# Redesigning a nanobody against a DUF2442 protein

Target, a bacterial DUF2442 domain-containing protein: MYWDVKTVKPLPDFRIYVEIEDGRKGIFDLKPYLDHGVFRELRDVHYFNRVGIVFGAITWPNEQDIAPETLLSEMLPVESTTPNPAPRCPPVMLTAEIVSARSSPAS

Starting nanobody: EVQLVESGGGLVQPGGSLTLSCAASGSISSYFLMAWYRQAPGKKRELVAGIFRKGRLNYMDSVKGRFTISRDNAKNSVYLQMNSLRAEDTAVYYCTADDEPPRDELGADYWGQGTLVTVSS

All structures and binding effects described here are computed, not measured. Residues are numbered sequentially along each chain, without an antibody numbering scheme.

The site consists mainly of strands and loops. Target Val54, Phe55 and Pro61 offer nonpolar surface, while target Glu21, Arg50 and Glu63 supply charges. The nanobody's CDR1 loop rests against target Val54, CDR2 meets target Glu63, and CDR3 forms backbone hydrogen bonds with target Val8 and Ile53.

Each round modifies the parent, meaning the best nanobody so far.

## Round 1: Pro102Tyr + Arg103Ser

With Pro102Tyr + Arg103Ser in CDR3, predicted affinity decreases. In the parent, these positions pair with the backbone of target Ile53 and Val8, and binder Arg103 also hydrogen-bonds to the backbone of target Asn49 and Val51. The variant cannot be placed reliably, so its contacts are unknown.

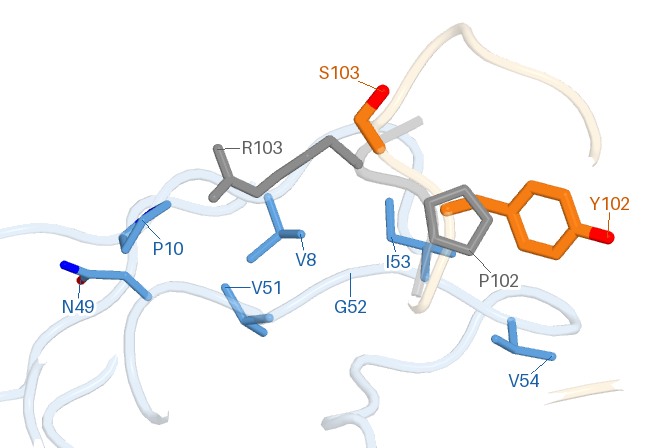
Pro102Tyr + Arg103Ser, with old side chains gray, new ones orange, and target residues including Val8 and Ile53 blue. These views use one predicted model apiece and draw its polar contacts as dashes; the text goes by what most predictions agree on, which may be fewer bonds.

## Round 2: Phe52Met + Arg103Trp

Phe52Met + Arg103Trp gives a poorer predicted binder. In CDR2, methionine keeps phenylalanine's packing against target Val54 and Glu63. Tryptophan, however, only grazes the target and makes none of arginine's hydrogen bonds, suggesting that bulk cannot replace them.

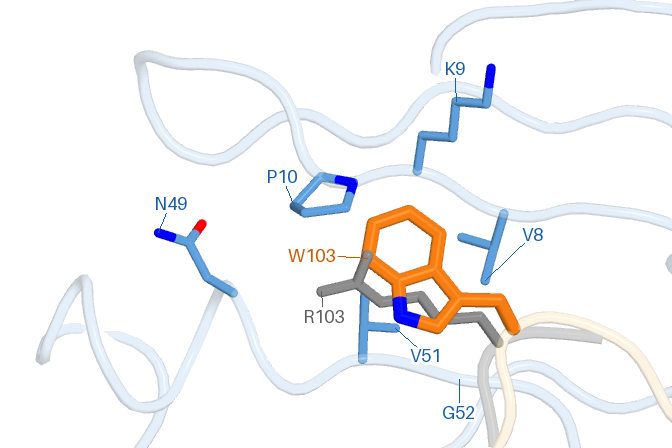
Arg103Trp beside target Val8, Pro10, Asn49 and Val51.

## Round 3: Lys54Ser + Glu105Lys

Lys54Ser + Glu105Lys increases predicted affinity and becomes the parent. In CDR3, Glu105 sits near a like charge, target Glu21. Lysine instead forms salt bridges with target Asp4 and Glu21 and pairs with the backbone of target Lys6. In CDR2, serine gives up a bond to target Asn62 but hydrogen-bonds to target Glu63. Turning repulsion into attraction plausibly helps, although neither replacement is tested alone.

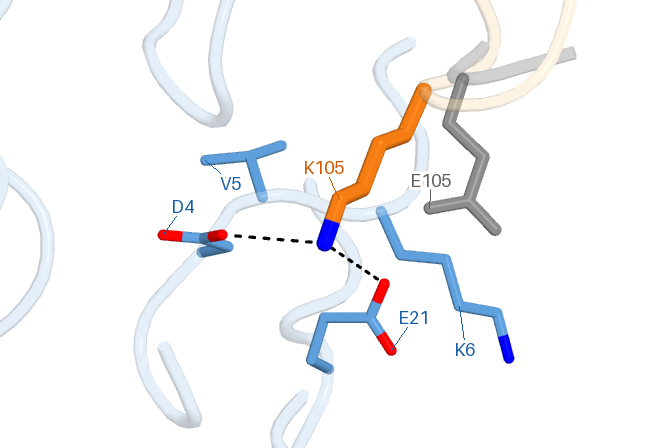
Glu105Lys with target Asp4, Lys6 and Glu21.

## Round 4: Leu33Phe + Tyr59Arg

Leu33Phe + Tyr59Arg is expected to be a much weaker binder. In CDR1, phenylalanine extends leucine's contact with target Val54 to target Phe55, while CDR2 position 59 remains marginal. Elsewhere, binder Arg53 loses its hydrogen bond to target Pro61, and binder Pro101 leaves target Thr59. The larger ring may disturb the surrounding fit.

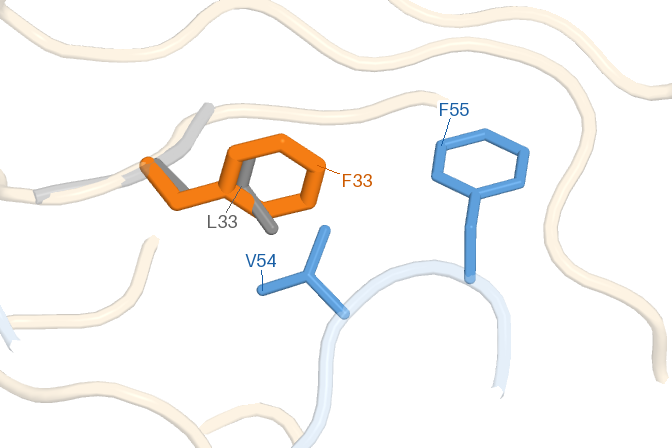
Leu33Phe near target Val54 and Phe55, with the old binder overlaid on the new pose.

## Round 5: Glu100Asp + Arg103Gly

After Glu100Asp + Arg103Gly in CDR3, predicted affinity decreases. The shorter acid preserves the salt bridge to target Arg50. Glycine loses arginine's hydrogen bonds and its packing against target Val8 and Pro10, and may also loosen the loop.

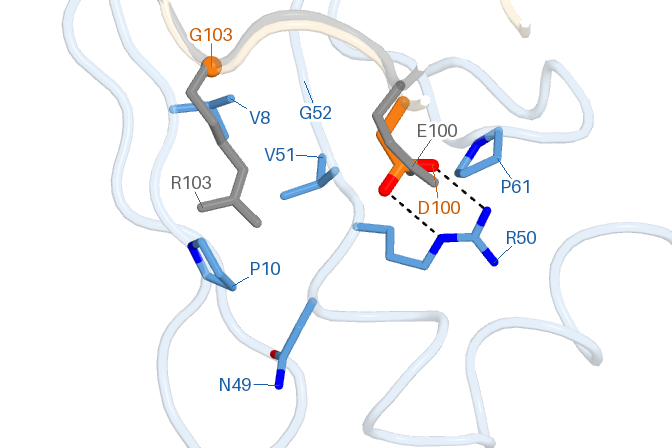
Glu100Asp + Arg103Gly near target Val8, Pro10 and Arg50.

## Round 6: Phe52His + Arg103Leu

Phe52His + Arg103Leu makes a far poorer predicted binder. Histidine still lies against target Val54 and Glu63. Leucine retains the backbone bond to target Val8, but its side chain cannot donate hydrogen bonds to target Asn49 and Val51, a possible part of the cost.

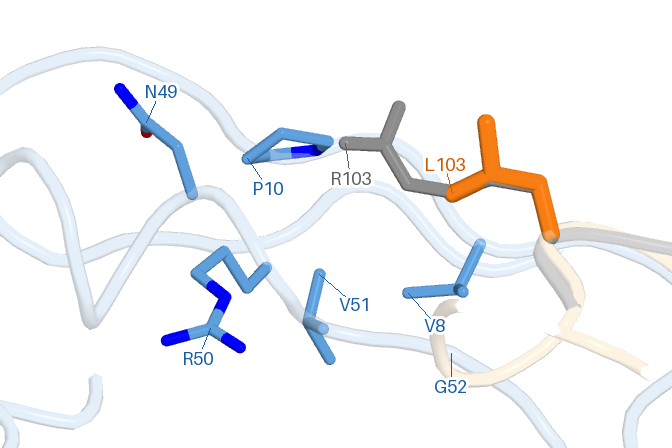
Arg103Leu with target Val8, Asn49 and Val51.

## Round 7: Phe52Tyr + Pro102Lys

Phe52Tyr + Pro102Lys is expected to be a stronger binder, and both replacements carry forward. Tyrosine keeps the packing against target Val54 and Glu63, and lysine keeps the backbone bond to target Ile53. Binder Leu33 and Arg53 actually lose interactions, so the contacts do not explain the gain.

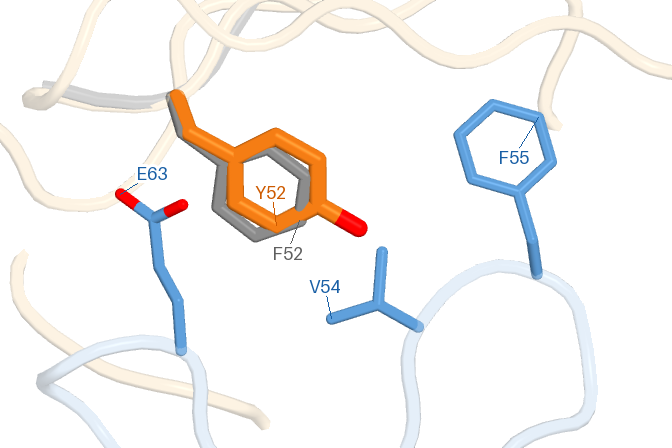
Phe52Tyr near target Val54 and Glu63, with the old binder overlaid on the new pose.

## Round 8: Ser54Lys + Arg103Glu

With Ser54Lys + Arg103Glu, predicted affinity decreases sharply. The restored lysine touches target Glu63 without serine's hydrogen bonds. Glutamate keeps only the backbone bond to target Val8, probably because an acid cannot donate to the carbonyls of target Asn49 and Val51.

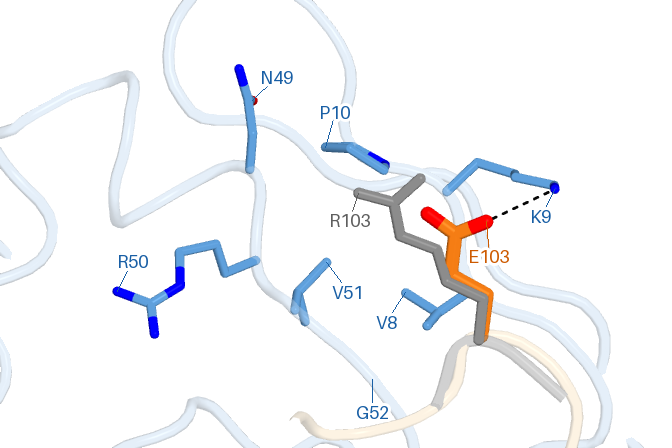
Arg103Glu beside target Val8, Asn49 and Val51.

## Round 9: Tyr52Arg + Arg56Tyr

The CDR2 exchange Tyr52Arg + Arg56Tyr yields a poorer predicted binder. Position 52 gains a salt bridge to target Asp65, but position 56 loses its bridges to target Glu63 and Asp65. Binder Ser54 also loses its backbone bond to target Glu63. Exactly where the positive charge sits seems to matter.

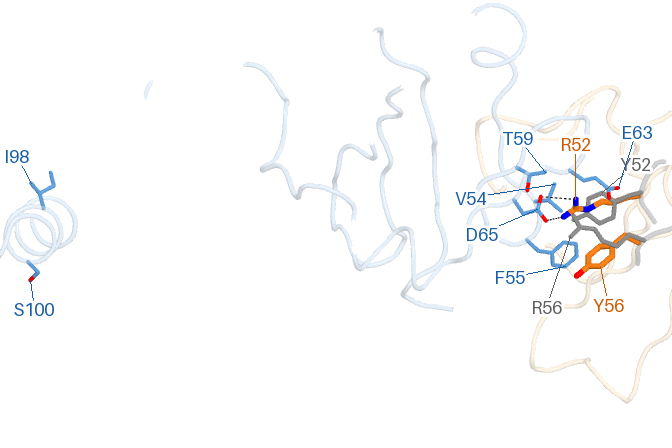
Tyr52Arg + Arg56Tyr with target Val54, Glu63 and Asp65.

## Round 10: Leu106Gly

Leu106Gly alone increases predicted affinity, giving a new parent. Neither residue at this CDR3 position makes a lasting target contact, but nearby binder Asp104 gains a hydrogen bond to target Thr7. The benefit is presumably indirect, with glycine's small size or flexibility letting the loop settle.

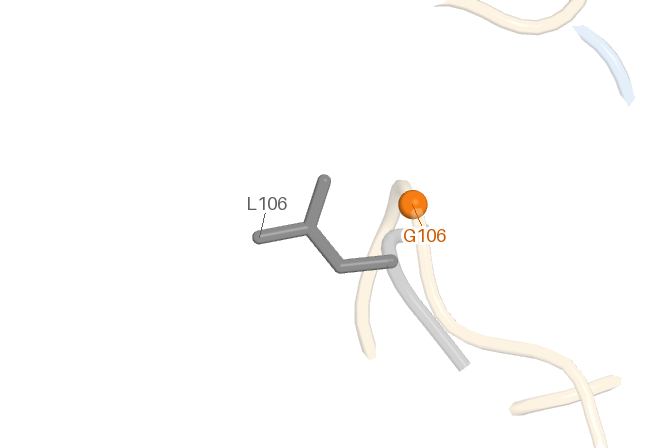
Leu106Gly, with no target residue close enough to draw.

## Round 11: Leu33Val + Tyr52Ile

Leu33Val + Tyr52Ile is expected to bind much more weakly. Valine loses leucine's faint contact with target Val54, and position 52 shifts from that residue to target Phe55. Poorer coverage of target Val54 may contribute, although binder Pro101 now reaches it.

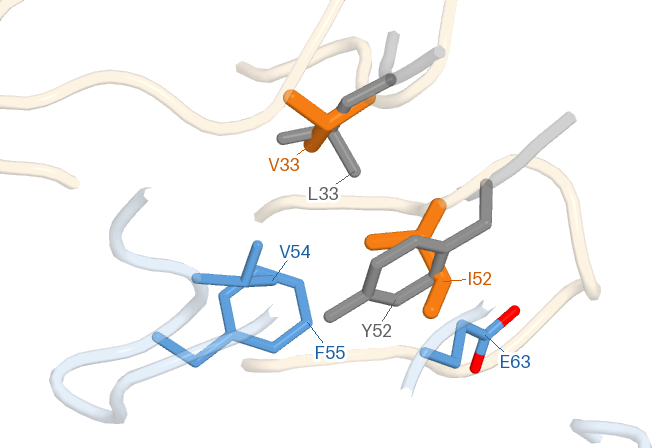
Leu33Val + Tyr52Ile near target Val54, Phe55 and Glu63.

## Round 12: Tyr52Leu + Leu57Val

For Tyr52Leu + Leu57Val in CDR2, predicted affinity decreases. Leucine meets target Val54 and Glu63 as tyrosine does, and position 57 has no stable target partner before or after. The contacts leave this loss unexplained, though a flat ring may fit position 52 better.

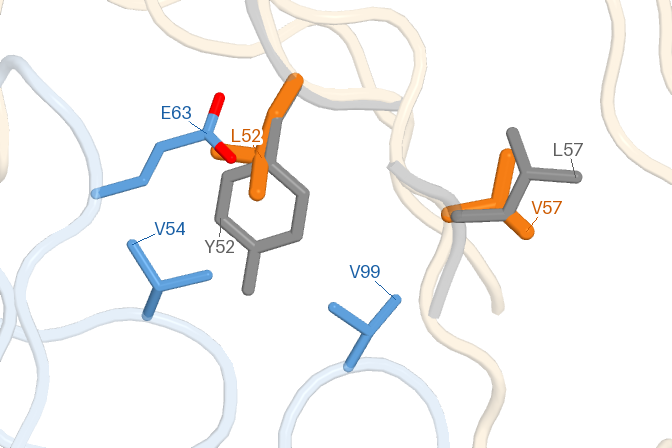
Tyr52Leu + Leu57Val near target Val54 and Glu63, with the old binder overlaid on the new pose.

## Round 13: Pro101Met

Pro101Met in CDR3 produces a far poorer predicted binder. Methionine keeps proline's contacts with target Gly52, Trp60 and Pro61 and adds target Val54 and Thr59. However, neighbouring binder Glu100 loses its salt bridge to target Arg50. Proline's rigid ring may shape the loop in a way that extra packing cannot make up for.

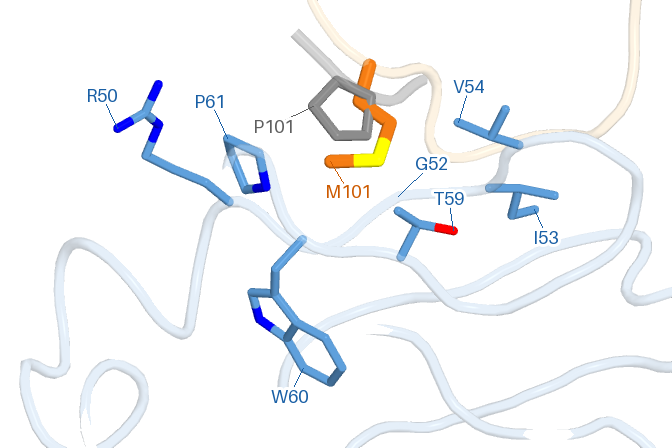
Pro101Met among target Arg50, Gly52, Trp60 and Pro61.

## Round 14: Leu33Ile + Glu100Leu

Leu33Ile + Glu100Leu is expected to be a weaker binder. Position 33 still only brushes target Val54. Leucine at position 100 rests against target Arg50 and Pro61 but cannot form the salt bridge, which suggests that the charge is useful.

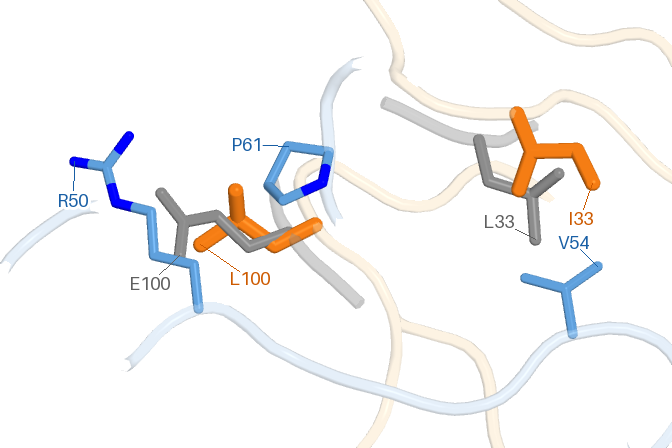
Leu33Ile + Glu100Leu with target Arg50, Val54 and Pro61.

## Round 15: Leu57Gly + Glu100His

Leu57Gly + Glu100His greatly decreases predicted affinity. Histidine loses the bridge to target Arg50 and finds no lasting substitute. Position 57 still lacks a stable target contact, but glycine there could add to the loss by loosening CDR2.

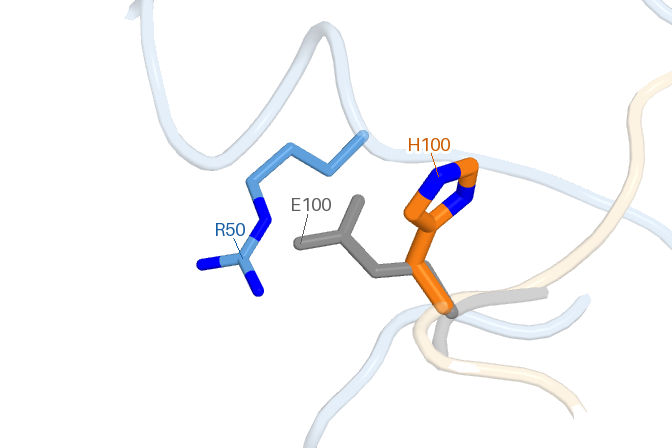
Glu100His beside target Arg50.

## Round 16: Met34Val

Met34Val leaves predicted affinity essentially unchanged, so the parent stays. Neither side chain at this CDR1 position consistently engages the target, which fits the neutral result.

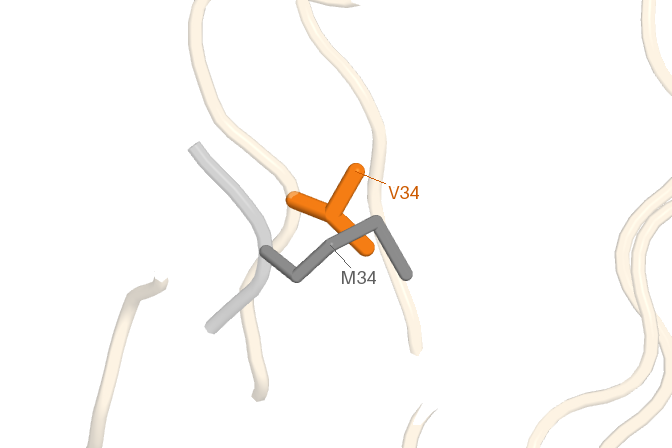
Met34Val, with no target residue near enough to show.

## The final design

The best design comes from round 10 and carries Phe52Tyr + Lys54Ser + Pro102Lys + Glu105Lys + Leu106Gly. It is expected to be a much stronger binder than the starting nanobody, and its interface is modelled with confidence.

Final sequence: EVQLVESGGGLVQPGGSLTLSCAASGSISSYFLMAWYRQAPGKKRELVAGIYRSGRLNYMDSVKGRFTISRDNAKNSVYLQMNSLRAEDTAVYYCTADDEPKRDKGGADYWGQGTLVTVSS

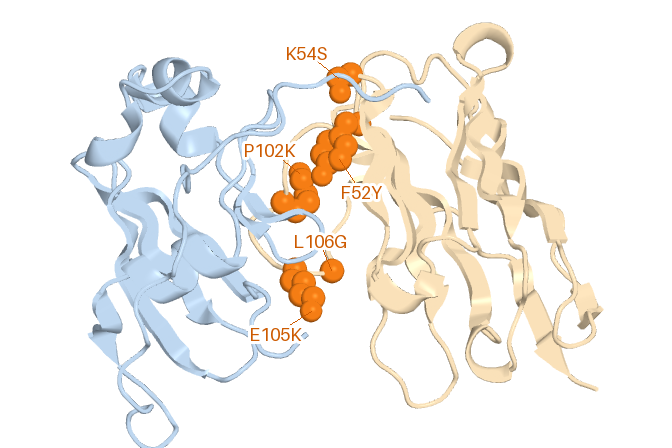
The final complex, with the target pale blue, the binder pale orange and side chains that differ from the start as orange spheres.

## What this target wants

The predictions favor a CDR3 that pairs with the backbone of target Lys6, Val8 and Ile53 while matching nearby charges. Binder Glu100 offers an acid to target Arg50, and binder Lys105 offers a base to target Asp4 and Glu21. Binder Arg103 supplies a long hydrogen-bond donor for the backbone of target Asn49 and Val51. Single replacements support binder Pro101 and Gly106, probably through loop shape, whereas the other preferences are inferred from contacts and paired changes.

In CDR2, the favored residues are Tyr52 against target Val54, a small polar Ser54 beside target Glu63, and a positive Arg56 bridging target Glu63 and Asp65. Binder Phe32 covers target Val54 and Pro61, and binder Leu47 and Asn58 cover target Phe55, though alternatives there are untested.

The predictions argue against replacing binder Arg103 or Pro101, removing the charge at binder positions 56 or 100, putting an aliphatic side chain at binder position 52, and pointing an acid at target Glu21.